Researcher: The target is a cysteine-rich CPCC domain-containing protein from Bacteroidota: MIIETINTWNGEKFELVISSDGFCFCPVCGEKSNNKEWRPYDKTGLPSYDICSCGFEYGFDDSGVPPYENSWNNYRQKWLNNEIDQYFGKRKTKEEKIDQLKNIGL

The starting design is an 89-residue minibinder: SLEEETERLLARLAEIYERTENPTLKEIAAHNYSDVEAAYARKADDFLRSRIAVMGGNPEEMLEEQARKHEEKLRERERRRRSGEGDGQ

A model of the two together, with the target as the first chain:
């Protein structure tokens, strides 16, 4: 587990979790990305406008202005409680989702 | 100048917001406007340059792509609900 700190344009900070082989995890659901160069937000905090398999849209479902952590936490709870389904990929049980969150230390 | 480019981007975002009848595009335009305006007020030059670089000279095209991706997400979720009824329940 590697931590990458993003210092945002408005003076906030947040962390992205990177796998030992260099892939970023979704800060909402812990899904491992499939592109080593990809990040959900850039070094200034600008969102990628991509959509994770859990359905979180970076740049739409966040708070719009850093800090993003509350938006991530709120979406994660709905996703974990099956109030929001996977956007794509295999559907997951609550237990599978809890296990996946271990990827981002939750 | 960065100030002129930022002001032009703000004007274009406001125009898209006012003109479009697509509620997804309205929401995206308002969101982007708020971000750029806040960054401009704080003189966050690096963020503004990055945002202008991403949107290029035609922010409407970029916002339309964002709206398409959002709408496709909604269609895929609906399709999965219909297909997944045989699977998931």
């Amino acid at each position: 587990m590697i931590i990458e700190t993003i210092n945002t344009w408005n003076g906030e900070k947040f962390e992205l979790v990177i796998s030992s082989d260099g892939f970023c995890f979704c800060p909402v659901c812990g899904e491992k990305s499939n592109n080593k160069e990809w990040r959900p937000y850039d070094k200034t905090g600008l969102p990628s406008y991509d959509i994770c398999s859990c359905g979180f849209e970076y740049g739409f479902d966040d708070s719009g202005v850093p800090p993003y952590e509350n938006s991530w936490n709120n979406y994660r709870q709905k996703w974990l409680n099956n109030e929001i389904d996977q956007y794509f990929g295999k559907r997951k049980t609550k237990e599978e989702k809890i296990d996946q969150l271990k990827n981002i230390g939750l | 100048s960065l100030e002129e480019e930022t002001e032009r981007l703000l004007a274009r975002l406001a125009e898209i917001y006012e003109r479009t009848e697509n509620p997804t595009l309205k929401e995206i335009a308002a969101h982007n406007y708020s971000d750029v305006e806040a960054a401009y007020a704080r003189k966050a030059d690096d963020f503004l340059r990055s945002r202008i670089a991403v949107m290029g000279g035609n922010p409407e095209e970029m916002l339309e792509e964002q709206a398409r991706k959002h709408e496709e997400k909604l269609r895929e979720r609906e399709r999965r609900r219909r297909s997944g009824e045989g699977d998931g329940q």

Where do they meet?

Modeller: Binder helices 2 and 3 cover the target's Trp9, Leu46, Tyr49 and Phe60, while helix 4 runs past its Asp50, Glu57 and Asp61 to the loop around Tyr87. All structures and binding effects here are computed, not measured.

Researcher: The binder's Phe47, in helix 3, rests against target Trp9 and Leu46. Does F47Y enhance binding?

Modeller: Yes, predicted binding is enhanced. Tyr47 keeps both contacts and also reaches target Thr44, whose polar side chain may suit the added hydroxyl. This becomes the working design.

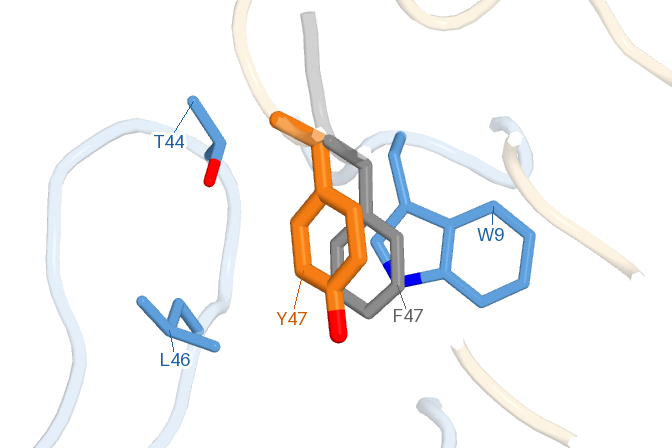
F47Y beside target Trp9, Thr44 and Leu46, with the old side chain gray, the new one orange and target residues blue. Dashes in these pictures mark polar contacts in a single prediction; the discussion ignores those that don't recur across predictions.

Researcher: Lys69, in helix 4, hydrogen-bonds to the target's Tyr49 backbone and forms a salt bridge with Asp50. After K69L, does the binder attach better?

Modeller: No, it is predicted to attach less well. Leucine can make neither bond and only grazes target Ile51 and Tyr87, which probably explains the loss.

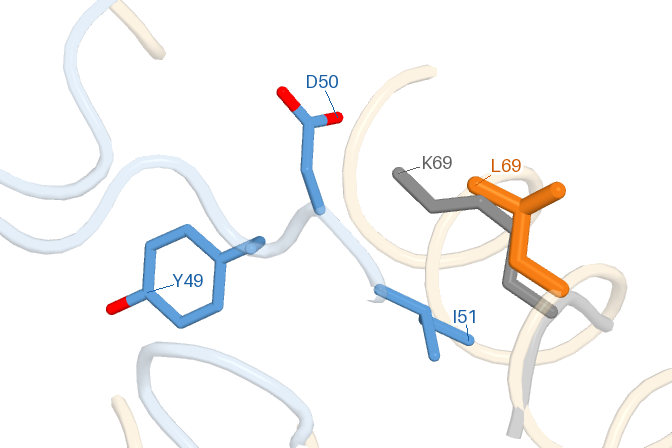
K69L with target Tyr49, Asp50 and Ile51.

Researcher: Arg42, in helix 2, lies against target Trp9 and Asn10 and hydrogen-bonds to the latter's backbone. Should R42G keep, gain or lose binding?

Modeller: It is expected to lose binding. Gly42 makes no lasting contact, presumably because it has no side chain to cover that loop.

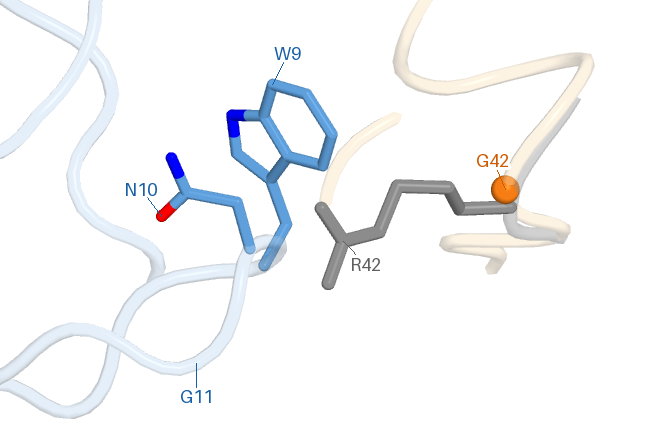
R42G with target Trp9, Asn10 and Gly11.

Researcher: One variant combines E27G, I28A, R42Q and R77L. Besides Arg42, it replaces Glu27 and Ile28, which touch target Phe60 from helix 2, and Arg77, which bonds from helix 4 to target Tyr75 and the Cys54 and Asp85 backbones. Is binding enhanced?

Modeller: No, predicted binding is greatly diminished, and the binder cannot be placed reliably. Stripping several patches at once may be responsible, but no single change can be blamed.

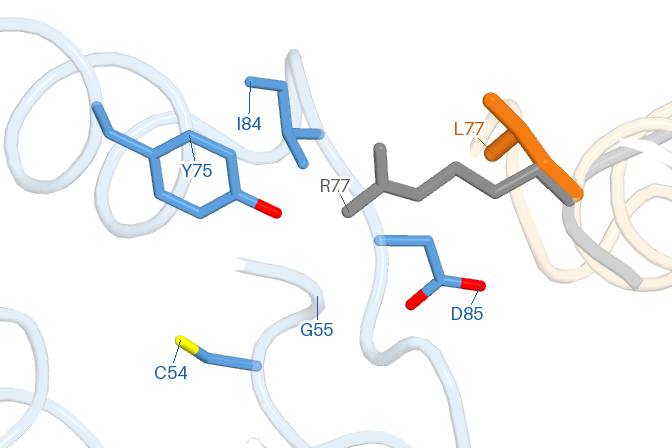
R77L, laid onto the earlier design's pose, with target Cys54, Tyr75 and Asp85.

Researcher: Arg80, in helix 4, touches target Gln86 and Phe88 and makes backbone hydrogen bonds with Gly89 and the like-charged Arg91. Does the binder attach better after R80S?

Modeller: No, it attaches less well in the prediction. Ser80 has no stable contact, so losing hold of this loop seems to outweigh any relief from charge repulsion.

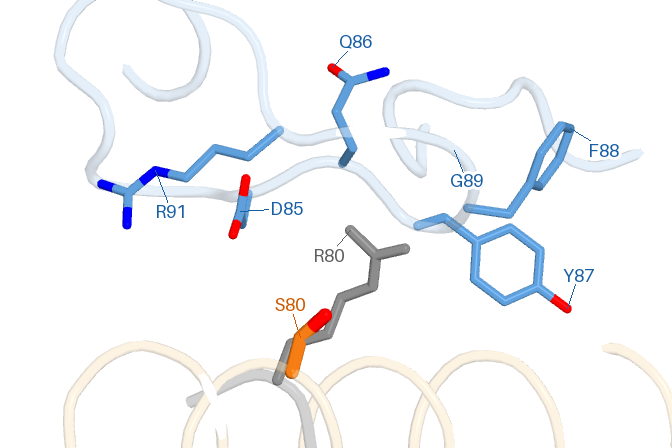
R80S with target Gln86, Phe88, Gly89 and Arg91.

Researcher: Asn32, in helix 2, hydrogen-bonds to target Tyr49. Is N32W expected to keep, gain or lose binding?

Modeller: A loss is expected. Trp32 trades that bond for packing against Tyr49, and the bonds from binder Ser50 to target Asp42 and from binder Lys69 to the Tyr49 backbone disappear. The bulky ring may unsettle its surroundings.

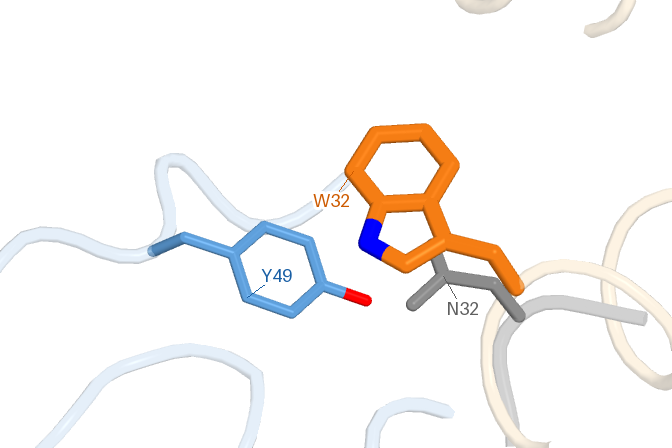
N32W with target Tyr49.

Researcher: The binder's Tyr47 touches target Trp9, Thr44 and Leu46. Does Y47W enhance binding?

Modeller: No, computed binding is sharply diminished, with no trustworthy arrangement of the complex. A site that accepts one ring may lack room for two fused ones.

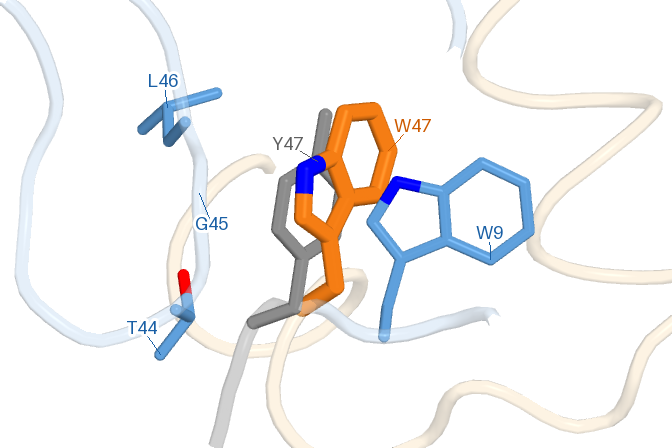
Y47W with target Trp9, Thr44 and Leu46.

Researcher: Back at binder Arg42, against target Trp9 and Asn10, does R42L make the binder attach better?

Modeller: No, it is predicted to attach about as before. Leu42 touches both residues without the hydrogen bond. Set beside the glycine result, this suggests that packing matters more here than charge. The working design keeps Arg42.

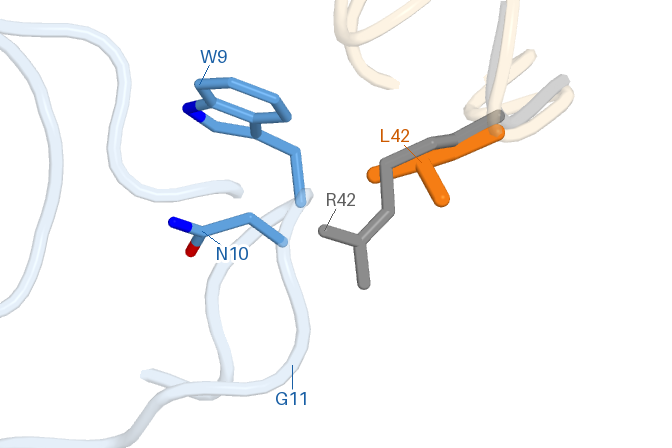
R42L with target Trp9, Asn10 and Gly11.

Researcher: N32H replaces the asparagine bonded to target Tyr49. Is binding kept, gained or lost?

Modeller: A gain is predicted. His32 lies against Tyr49, and its compact ring may supply aromatic contact without tryptophan's bulk. It joins Tyr47 in the working design.

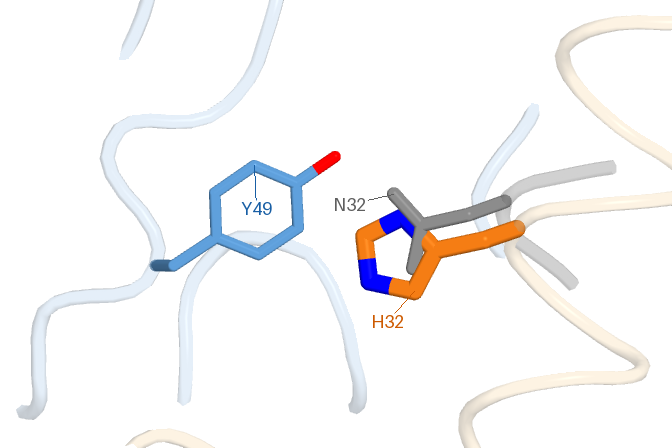
N32H with target Tyr49.

Researcher: Take I28A, H32Q, D35T and R51F together. Ile28 touches target Phe60, His32 touches Tyr49, and Asp35 in helix 2 skims Trp9, Gly64 and Val65. Arg51 in helix 3 lies on target Leu46 and bonds to Tyr49. Is binding enhanced?

Modeller: No, modelled binding is diminished. Gln32 bonds to target Tyr49, Thr35 meets Trp9 and Val65, and Phe51 keeps only Leu46. Binder positions 27 and 28 both lose target Phe60, a plausible cost, though the changes cannot be separated.

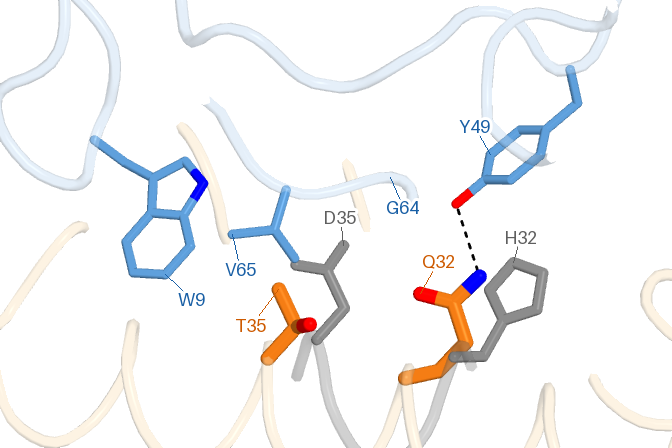
D35T and H32Q with target Trp9, Tyr49, Gly64 and Val65.

Researcher: I28Q, H32E, R51S and D87T alter those same partners of target Phe60, Tyr49 and Leu46, plus Asp87 in the binder's tail, which brushes target Gly89. Does this variant attach better?

Modeller: No, it is predicted to attach far less well, and its placement is uncertain. Together, these polar replacements may be a poor match for a largely hydrophobic surface.

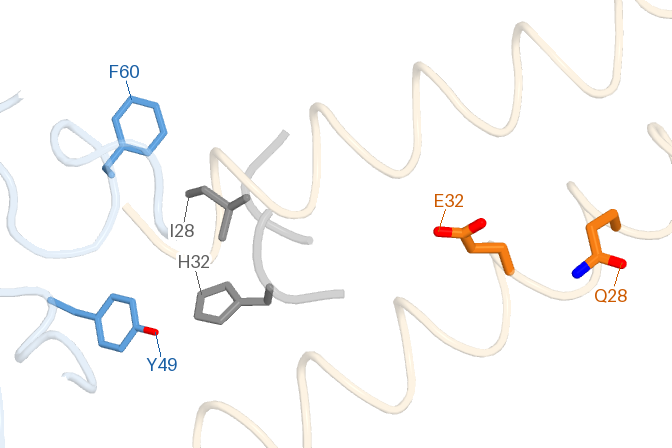
H32E and I28Q, laid onto the earlier design's pose, with target Tyr49 and Phe60.

Researcher: Glu85, also in the tail, only grazes target Arg91. Should E85Y keep, gain or lose binding?

Modeller: It is expected to lose binding. Tyr85 brushes target Asn82 instead, while binder Ser50 and Arg77 lose their bonds to target Asp42 and Asp85, respectively. Removing a negative charge near Arg91 may contribute.

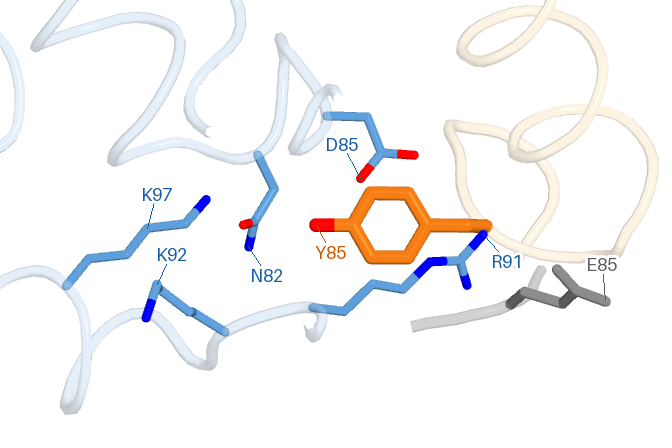
E85Y, with the old binder laid onto the new pose, beside target Asn82, Asp85 and Arg91.

Researcher: Does E85W, replacing that same glutamate near target Arg91, enhance binding?

Modeller: No, predicted binding is greatly diminished. Trp85 still skims Arg91 and binder Ser50 loses its bond, but the contacts do not explain so large a drop.

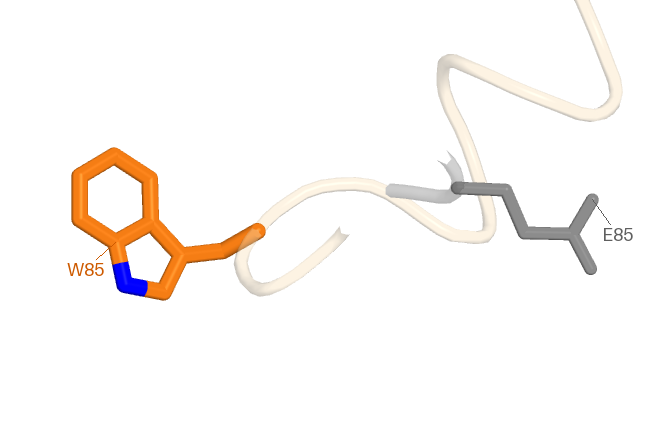
E85W, with the old binder laid onto the new pose and no target residue close enough to draw.

Researcher: Consider R8A, H32N, R42N and Y47F. Arg8, in helix 1, has no regular target partner. His32 meets target Tyr49, Arg42 meets Trp9 and Asn10, and Tyr47 meets Trp9, Thr44 and Leu46. Does the binder attach better?

Modeller: No, far less well, by prediction. Ala8 makes no lasting contact, Asn32 hardly reaches Tyr49, Asn42 loses Asn10 and Phe47 loses Thr44. Undoing both earlier gains probably contributes, though each change's share is unknown.

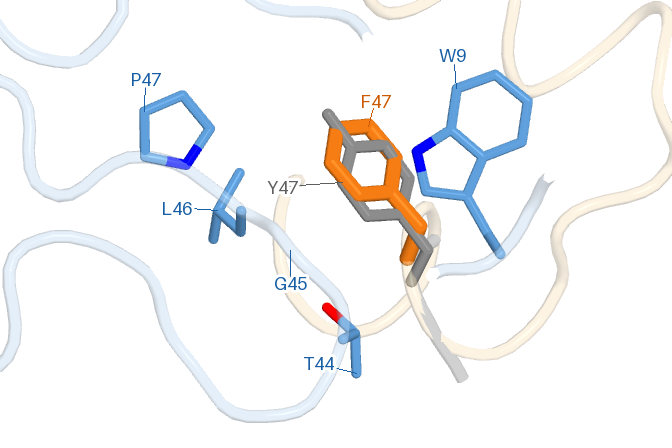
Y47F with target Trp9, Thr44 and Leu46.

Researcher: What about V54F, K69D, H70R and R80E? Val54, in helix 3, touches target Leu46. In helix 4, Lys69 pairs with target Asp50, His70 bonds to Glu57 and touches Phe60, and Arg80 holds the Phe88 loop. Is binding kept, gained or lost?

Modeller: A large loss is expected, with no dependable structure of the complex. Asp69 could repel target Asp50, but any of the four changes might contribute.

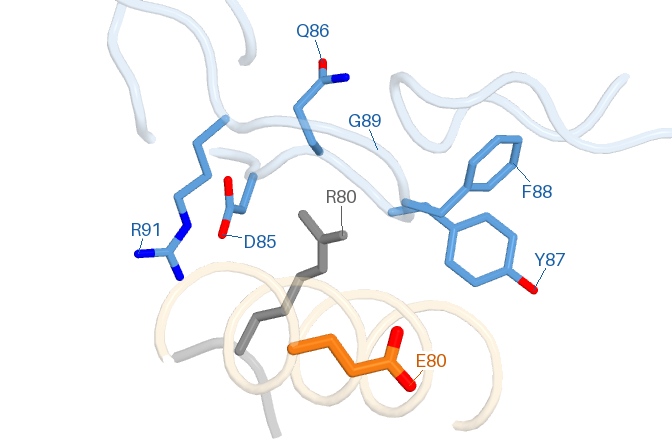
R80E, laid onto the earlier design's pose, with target Tyr87, Phe88, Gly89 and Arg91.

Researcher: Is binding enhanced by E85I, at the glutamate that grazes target Arg91?

Modeller: No, computed binding is diminished. Ile85 has no persistent contact. All three replacements remove the negative charge, so longer-range attraction may matter, though the contacts offer little evidence.

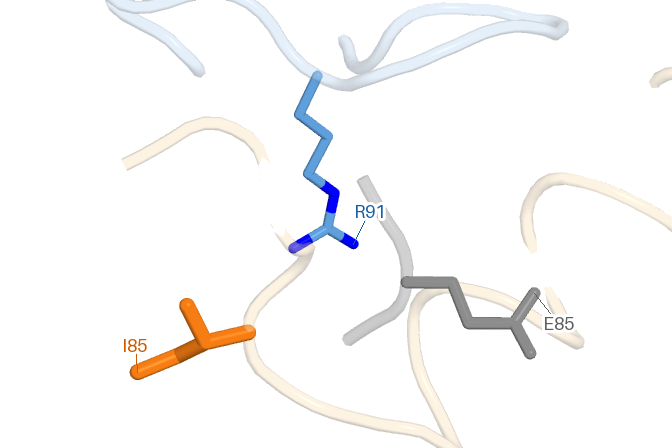
E85I, with the old binder laid onto the new pose, beside target Arg91.

Researcher: With His32 now in the working design, K69L again replaces the lysine bonded to target Tyr49 and Asp50. Does the binder attach better?

Modeller: No, this time it is predicted to attach far less well. Leu69 again only brushes target Ile51 and Tyr87, and binder Ser50 loses its bond. Missing polar bonds are the likely cause, but do not explain the greater penalty.

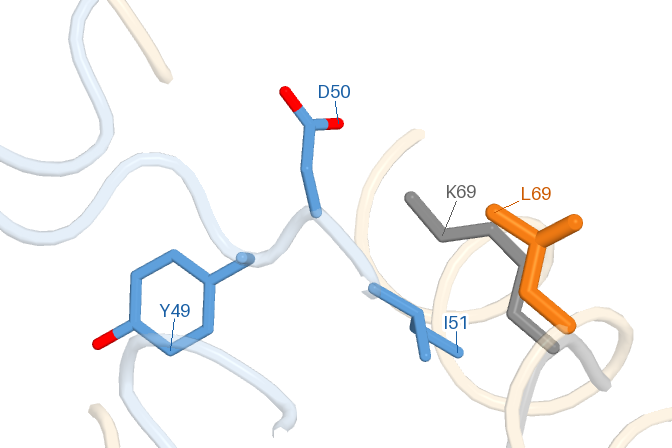
K69L with target Tyr49, Asp50 and Ile51.

Researcher: Another variant combines H31F, E37M, R51Y and Q66L. His31 and Glu37, in helix 2, have no stable target contact in the working design. Arg51 touches target Leu46 and bonds to Tyr49, which Gln66 touches from helix 4. Should binding be kept, gained or lost?

Modeller: A gain is expected, and all four changes are carried forward. Phe31 meets target Phe60, Tyr51 keeps Leu46 without the Tyr49 bond, Leu66 rests on Tyr49, and Met37 has no steady partner. Some contacts go, including binder Tyr47's with target Thr44. Added hydrophobic packing may explain the gain, but no change can be credited alone.

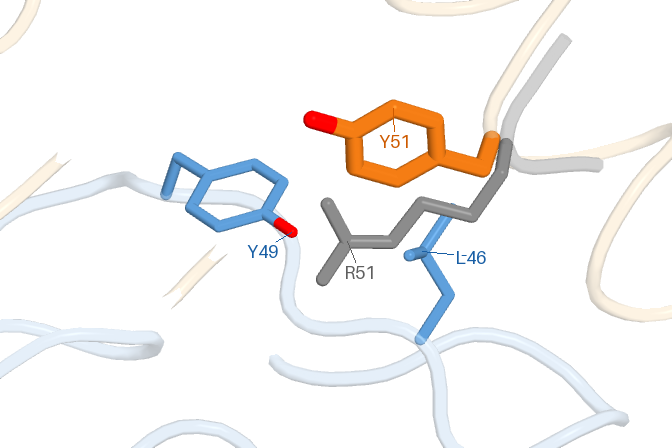
R51Y with target Leu46 and Tyr49.

Researcher: Which design is best overall?

Modeller: The one carrying H31F, N32H, E37M, F47Y, R51Y and Q66L. It is predicted to bind far better than the start, with a confidently modelled interface: SLEEETERLLARLAEIYERTENPTLKEIAAFHYSDVMAAYARKADDYLRSYIAVMGGNPEEMLEELARKHEEKLRERERRRRSGEGDGQ

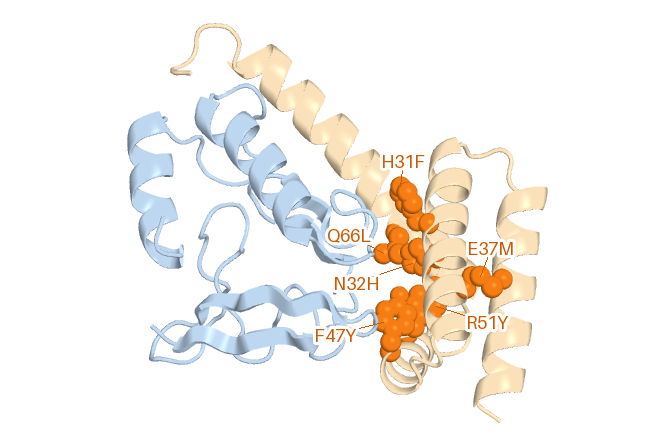
The whole final complex, with the target pale blue, the binder pale orange and side chains that differ from the start as orange spheres.

Researcher: What does this target want from a binder?

Modeller: The predictions favor well-fitted packing over its Trp9, Leu46, Tyr49 and Phe60. The clearest choices on the binder are tyrosine at 47 and histidine at 32, while 42 needs enough side chain to cover target Trp9 and Asn10, with arginine or leucine serving. Phe31, Tyr51 and Leu66 are supported only as a group, together with Met37.

Along helix 4, they favor polar bonds from Lys69 and Arg80. The binder's His70, Lys73 and Arg77 also bond to the target, though none is changed alone. They disfavor tryptophan at 32 or 47, glycine at 42, leucine at 69, serine at 80, and hydrophobic or aromatic replacements for the binder's Glu85.